Nanobody variants against the bacterial glycine cleavage system H protein

The target is the bacterial glycine cleavage system H protein: MNIPQDLKYTQDHEWVRIEGDEATVGITDFAQGELGDIVYIEVETVGESLDKEAVFGTVEAVKTVSDLFLPLSGEIKVFNEELEDSPELVNDDPYDQGWIIKMKISDLSQIEALLTHEGYQAVIS

Our starting binder is this nanobody, numbered sequentially along its chain: QLQLVESGGGLVQAGGSMRLSCAASRNIDAFSMGWHRQAPGKQRELVAKITSEGTDYADSVKGRFTISRDNTKNTVYLQMNSLKVEDTAVYYCAAGLGGFELIYWGQGTQVTVSS

The predicted pose of the binder on its target:
Amino acid sequence: MNIPQDLKYTQDHEWVRIEGDEATVGITDFAQGELGDIVYIEVETVGESLDKEAVFGTVEAVKTVSDLFLPLSGEIKVFNEELEDSPELVNDDPYDQGWIIKMKISDLSQIEALLTHEGYQAVIS
Amino acid sequence: QLQLVESGGGLVQAGGSMRLSCAASRNIDAFSMGWHRQAPGKQRELVAKITSEGTDYADSVKGRFTISRDNTKNTVYLQMNSLKVEDTAVYYCAAGLGGFELIYWGQGTQVTVSS
């Protein structure tokens, strides 16, 4: 199970790469493994400002559909358009090519509440 | 794969109590857990769920049923009190990620409430 040490995590199995007041968000290697083959990802919230834990999109796998929760309050800036043709990138490369959104963080104080890789490892072990 | 096996079902008189258990084949800390039921001739319906946001119940069971989990035993429970004939159904344990989207289902356990 790959859990990069330089990322932050949520209990809803999102990963967050933070660069100043900007963040890249995706789902973890654990989550993609449990969901199985991903066939569609829907994000209709680009341009919206949402609160932490709001639903910002969905992931459709062969087995089920799962909600995606915003890890930090802020504005969704970009959806990864590679996922329109290649949603399996979320399965194959969840921490790199499988990123889902980029966002601007509106409340930087929320970062300290995100899980470290050790905290997330405890959740999934 | 996560395997879920329900137990504790059977016959009970109306007004009685019953506790269902759901044994998971591996650690459930990462999962949202829930109970659904399906009465004869009806669609499967949510009864109770326990997620990172807390617990939630169908209106028909609020105040009578309690979901709980013991992650050290990889087990989820449904305590059912003040049982009614309309609670008769097959009860299924289920697990999912994040929201309420369910990935794994148990085989079910029959609960029959007699008048």

All structures and binding effects here are computed, with nothing measured.

1. We begin with two changes together, R26N and I103T. Between this candidate and the starting design, our first baseline, the better predicted binder is the baseline, by far. The binder's Arg26, in CDR1, forms a salt bridge with target Glu34, while Ile103, in CDR3, rests against target Glu34, Leu35 and Lys63. The candidate cannot be placed reliably on the target. It gives up both a positive charge and hydrophobic surface, and we cannot apportion the loss between them.

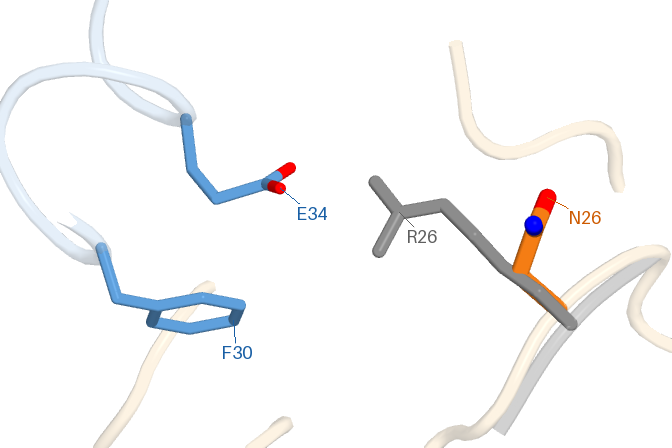
R26N laid onto the baseline's pose, with the old side chain gray, the new one orange, and target Phe30 and Glu34 blue. Dashes in these pictures mark polar contacts in a single prediction; the text follows the consensus of the predictions, so the two can differ.

2. With I103H, predicted binding comes out far weaker than for the baseline. Again, no trustworthy complex emerges, so we have no new contacts to read. Isoleucine is well suited to target Leu35 and the carbon stretches of Glu34 and Lys63, and a flat, polar histidine ring plausibly fits that surface poorly.

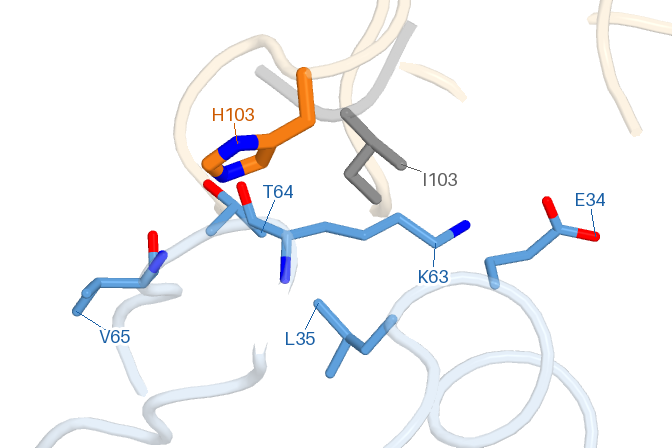
I103H laid onto the baseline's pose, near target Glu34, Leu35 and Lys63.

3. The candidate carrying A30P and E53R is expected to bind more tightly than the baseline. The binder's Glu53 sits near the target's own Glu53, negative against negative. Arg53 replaces that pairing with salt bridges to target Asp12 and Glu53, and also leans on Phe69. In CDR1, Pro30 keeps alanine's backbone hydrogen bond to target His13 and its packing against Phe30 and Ile124, though not Val123. The charge reversal is an appealing explanation, but this comparison does not separate the changes. We carry both forward.

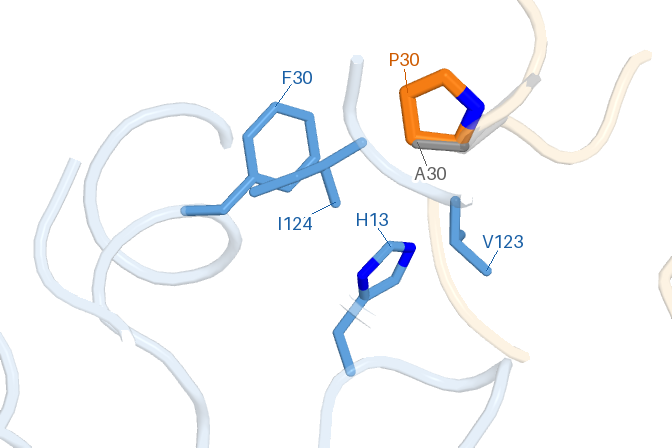
A30P among target His13, Phe30, Val123 and Ile124.

4. Next is F31M, in CDR1. Of the two, baseline and candidate, the better modelled binder is the baseline. The binder's Phe31 lies against target Phe30 and Glu34, both in a helix, whereas methionine only grazes them. A flexible chain apparently cannot replace the broad face of the ring, even though both are hydrophobic.

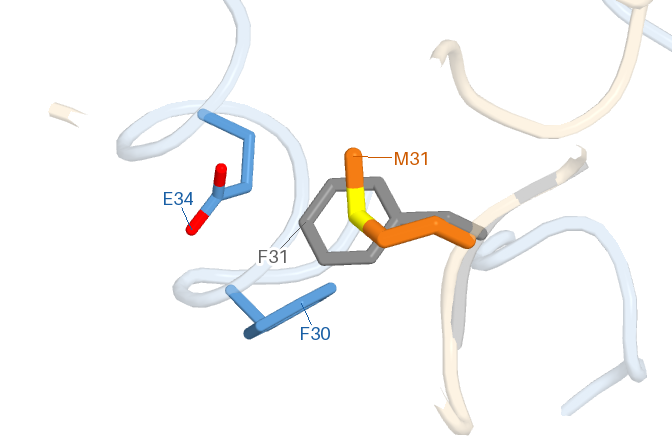
F31M beside target Phe30 and Glu34.

5. With P30S, computed binding is much weaker than for the baseline. Pro30 sits against target Phe30 and Ile124, with its backbone bonded to His13, while the serine candidate finds no dependable binding position. Serine is more polar and leaves the backbone freer, so it may suit both the hydrophobic patch and the loop's shape less well.

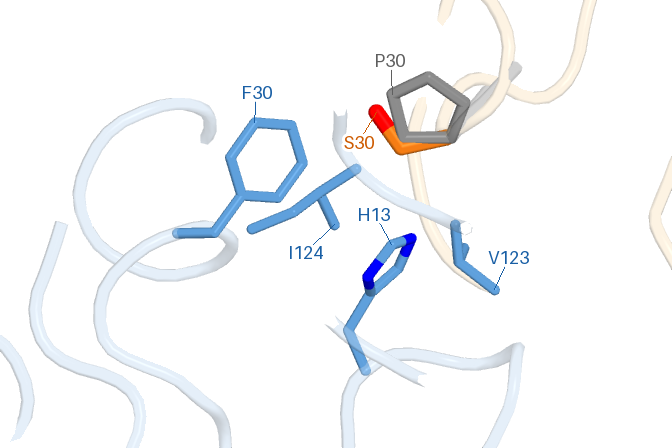
P30S with target His13, Phe30, Val123 and Ile124.

6. The Y104F candidate is predicted to bind less tightly than the baseline. The binder's Tyr104, in CDR3, makes a hydrogen bond to target Glu34. Phenylalanine keeps the ring but lacks the hydroxyl, and hardly reaches that residue. Since the side chains differ in nothing else, the hydrogen bond is probably what tyrosine contributes.

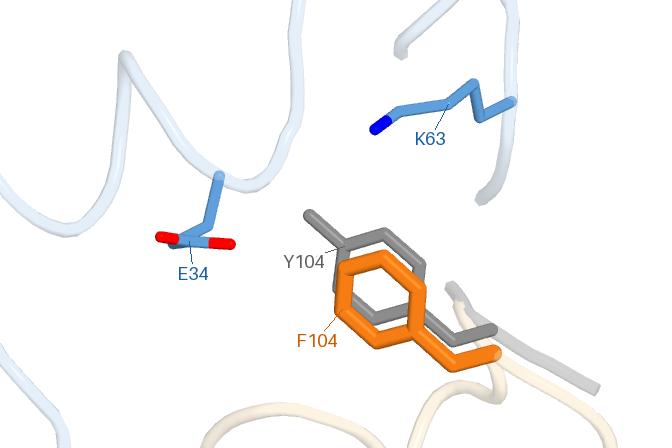
Y104F near target Glu34 and Lys63.

7. Now take D29R, in CDR1. Set against the baseline, the candidate is the better predicted binder. Asp29 only brushes target Ala122, Val123 and Ser125, at the end of the chain. Arg29 makes a hydrogen bond to the backbone of Ala122 and lies along Val123. Arginine's reach, and its ability to donate hydrogen bonds, likely explain the gain. D29R joins the baseline.

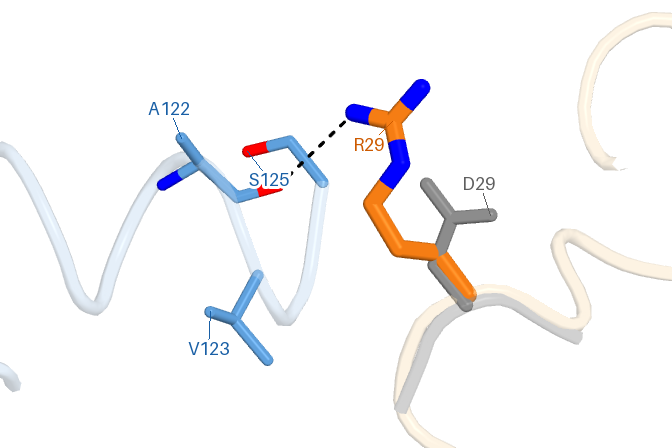
D29R beside target Ala122, Val123 and Ser125.

8. With L102P, modelled binding comes out stronger than for the baseline. Leucine and proline at this CDR3 position make the same backbone hydrogen bond to target Thr64, so the contacts do not explain the difference. Proline restricts the backbone and may hold the loop nearer its bound shape. We keep this change too.

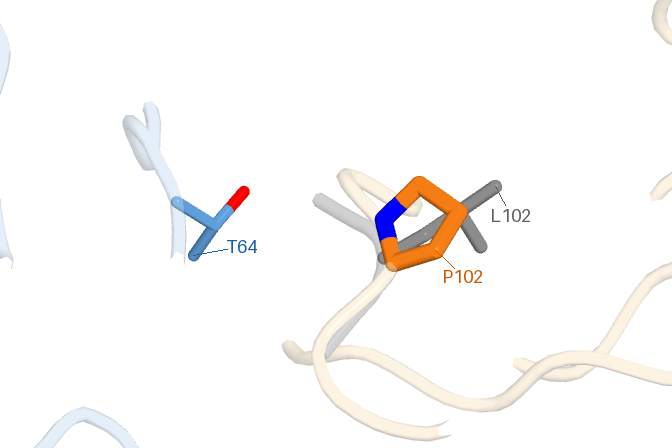
L102P next to target Thr64.

9. The R53G candidate is expected to hold the target less tightly than the baseline. Glycine makes no lasting contact, so the salt bridges to target Asp12 and Glu53 disappear, along with the packing on Phe69. Here binder position 53 changes alone, which supports a contribution from arginine itself, although glycine may also loosen CDR2.

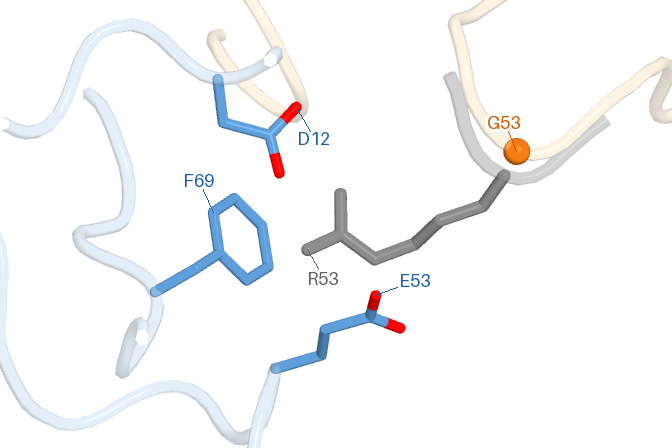
R53G facing target Asp12, Glu53 and Phe69.

10. Between the baseline and the F31W candidate, the prediction favors the baseline. Tryptophan still meets target Phe30 and Glu34, as phenylalanine does, but contacts vanish in CDR3. The binder's Leu97 leaves target His13, and Ile103 leaves Glu34 and Leu35. The larger ring seems to keep its own place at the expense of packing elsewhere.

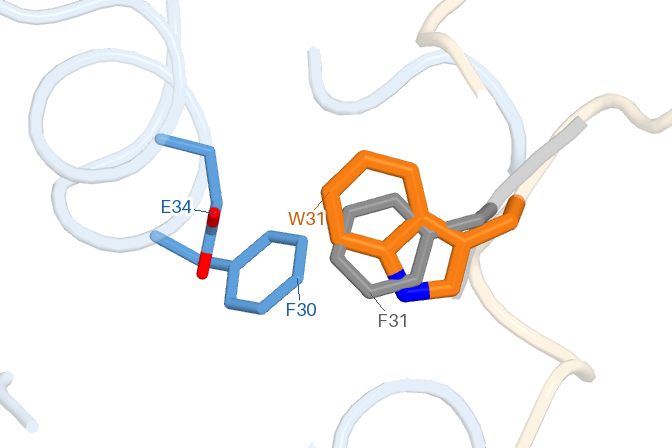
F31W beside target Phe30 and Glu34.

11. With N27I, predicted binding is about equal to the baseline's. The binder's Asn27 makes a hydrogen bond to the backbone of target Ser125. Isoleucine rests against that residue instead, while the binder's Arg29 picks up a hydrogen bond to the Ser125 backbone. That exchange may offset the loss. The baseline keeps Asn27.

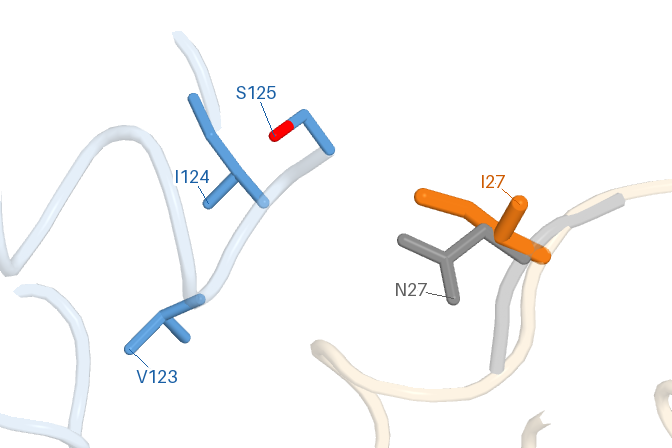
N27I near target Val123, Ile124 and Ser125.

12. The candidate combining R53Y and E101Q should, by prediction, bind less tightly than the baseline. Tyr53 touches target Asp12 and Glu53 and makes a hydrogen bond to Asp12, but arginine's salt bridges and its contact with Phe69 are gone. Gln101 stays against target Val65 while removing a negative charge near Asp67. Losing the positive charge plausibly outweighs any relief there, though neither change is tested alone.

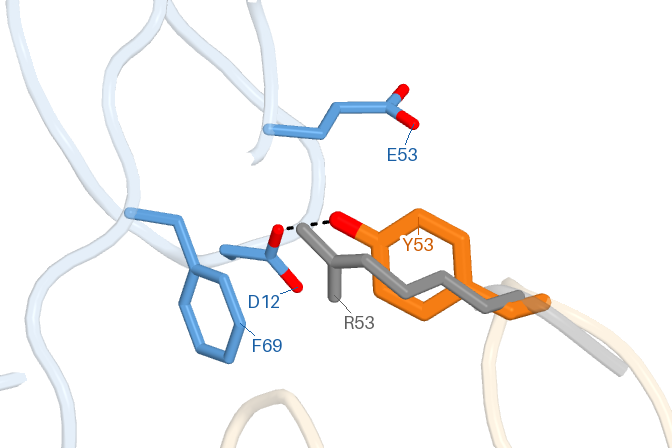
R53Y facing target Asp12, Glu53 and Phe69.

13. Now we pair P30S with R53V. Of candidate and baseline, the better computed binder is the baseline, by a wide margin. Val53 scarcely reaches target Glu53 and cannot form arginine's salt bridges. Ser30 keeps proline's backbone bond to target His13 and its packing on Phe30, Val123 and Ile124, so its contacts reveal no defect. Still, P30S alone is very costly in candidate 5, and both changes may contribute.

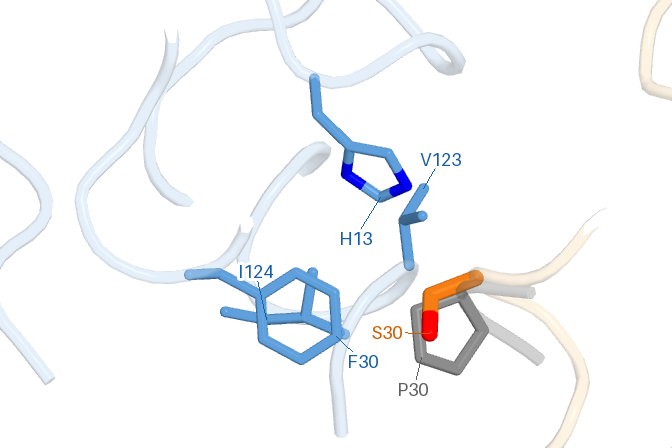
P30S among target His13, Phe30, Val123 and Ile124.

14. With E101S, modelled binding comes out roughly level with the baseline. The binder's Glu101 rests on target Val65, close to the like charge of Asp67. Serine removes that charge and trades the packing for a hydrogen bond to the Val65 backbone. Either these effects balance or the repulsion matters little. Glu101 stays.

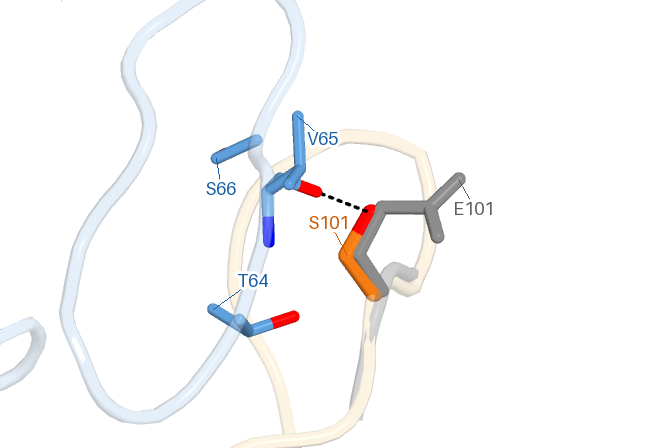
E101S alongside target Thr64, Val65 and Ser66.

15. The P30V candidate is predicted to bind far less tightly than the baseline. Valine still contacts target Phe30, Val123 and Ile124, but loses the backbone hydrogen bond to His13. Elsewhere, binder Phe31 parts from target Phe30, Ser52 loses its hydrogen bond to target Asp12, and Leu97 leaves target Leu35. A new backbone hydrogen bond from binder Glu101 to target Thor64 does not compensate. The branched side chain may shift how the whole nanobody sits.

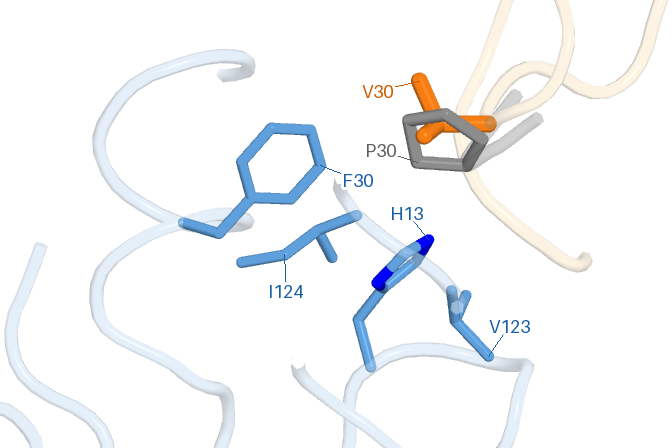
P30V with target His13, Phe30, Val123 and Ile124.

16. Consider S52N together with L97I. Between this candidate and the baseline, neither is the better predicted binder. Asn52 preserves serine's hydrogen bond to target Asp12 but not its contact with Gln11. Ile97 covers target His13, Ala31 and Leu35, just as leucine does, while binder Ile103 loses touch with target Lys63. The essential chemistry appears intact, and we carry neither change forward.

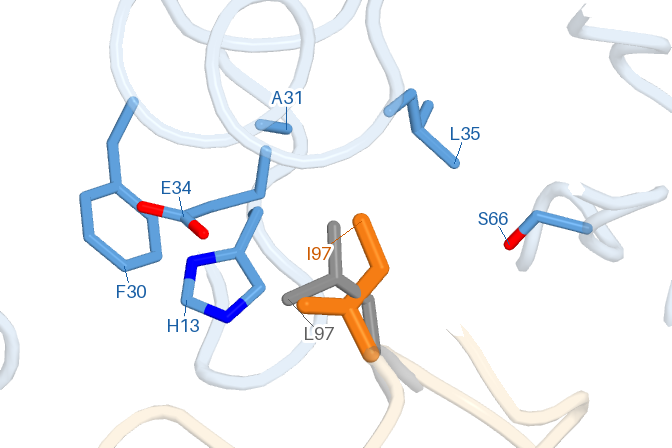
L97I near target His13, Ala31 and Leu35.

17. With F31Q, computed binding falls far below that of the baseline. Where Phe31 fits against target Phe30 and Glu34, the glutamine candidate yields no reliable arrangement to inspect. Taken with methionine and tryptophan, this suggests that the site needs a hydrophobic side chain of phenylalanine's size and shape.

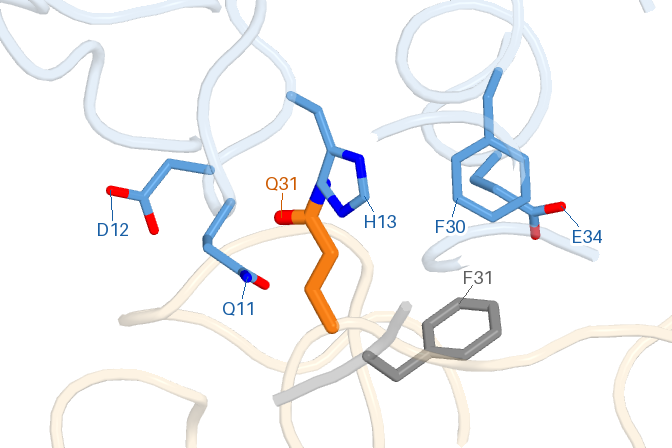
F31Q laid onto the baseline's pose, near target His13, Phe30 and Glu34.

18. We return to I103H, now on the current baseline, and the candidate is expected to bind less tightly. Ile103 spans target Glu34, Leu35, Lys63 and Thr64. Histidine keeps Thr64 and makes a hydrogen bond to the Glu34 backbone, but gives up the remaining packing, which is the likely cost. The penalty is milder than in candidate 2, perhaps because the rest of the interface now offers more support. Ile103 stays.

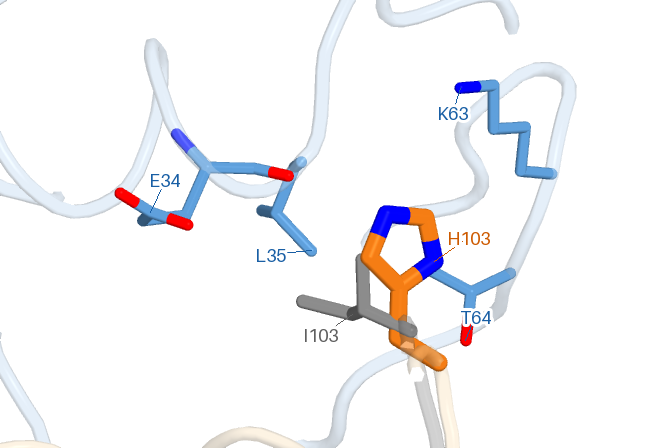
I103H among target Glu34, Leu35, Lys63 and Thr64.

The best design in the series is candidate 8, which carries D29R, A30P, E53R and L102P. It is predicted to bind far better than the starting design, with a confidently modelled interface.

Its sequence is: QLQLVESGGGLVQAGGSMRLSCAASRNIRPFSMGWHRQAPGKQRELVAKITSRGTDYADSVKGRFTISRDNTKNTVYLQMNSLKVEDTAVYYCAAGLGGFEPIYWGQGTQVTVSS

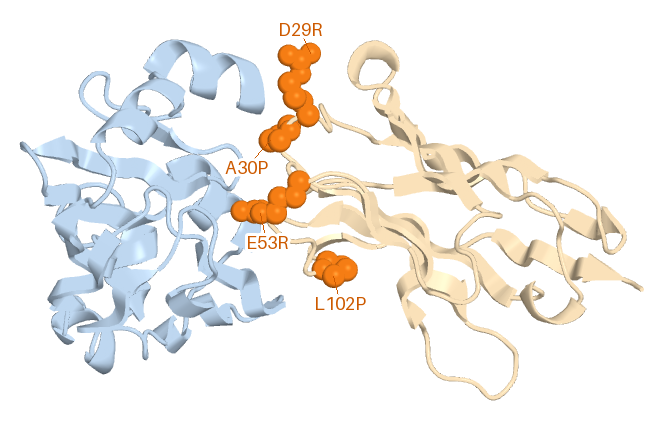
The final complex, with the target pale blue, the binder pale orange, and side chains that differ from the start as orange spheres.

So what does this target want from a binder? Around its Phe30, Ala31, Glu34 and Leu35, the predictions favor closely fitted hydrophobic side chains: phenylalanine at binder position 31, isoleucine at 103, and leucine at 97, where isoleucine also appears acceptable. Target Glu34 takes polar partners as well, the hydroxyl of Tyr104 and the charge of Arg26, although Arg26 is never tested alone.

The predictions also favor arginine at binder position 53, facing the acidic target Asp12 and Glu53, and at 29, reaching toward the target's C-terminus. They favor proline at binder positions 30 and 102, where the backbone bonds to target His13 and Thr64 and loop shape may matter. Binder positions 27, 52 and 101 look more forgiving of the changes tried.

What the predictions tell us to avoid in the binder is serine or valine at 30, a polar, flexible or oversized replacement at 31, histidine at 103, and the loss of either the positive charge at 53 or the hydroxyl at 104.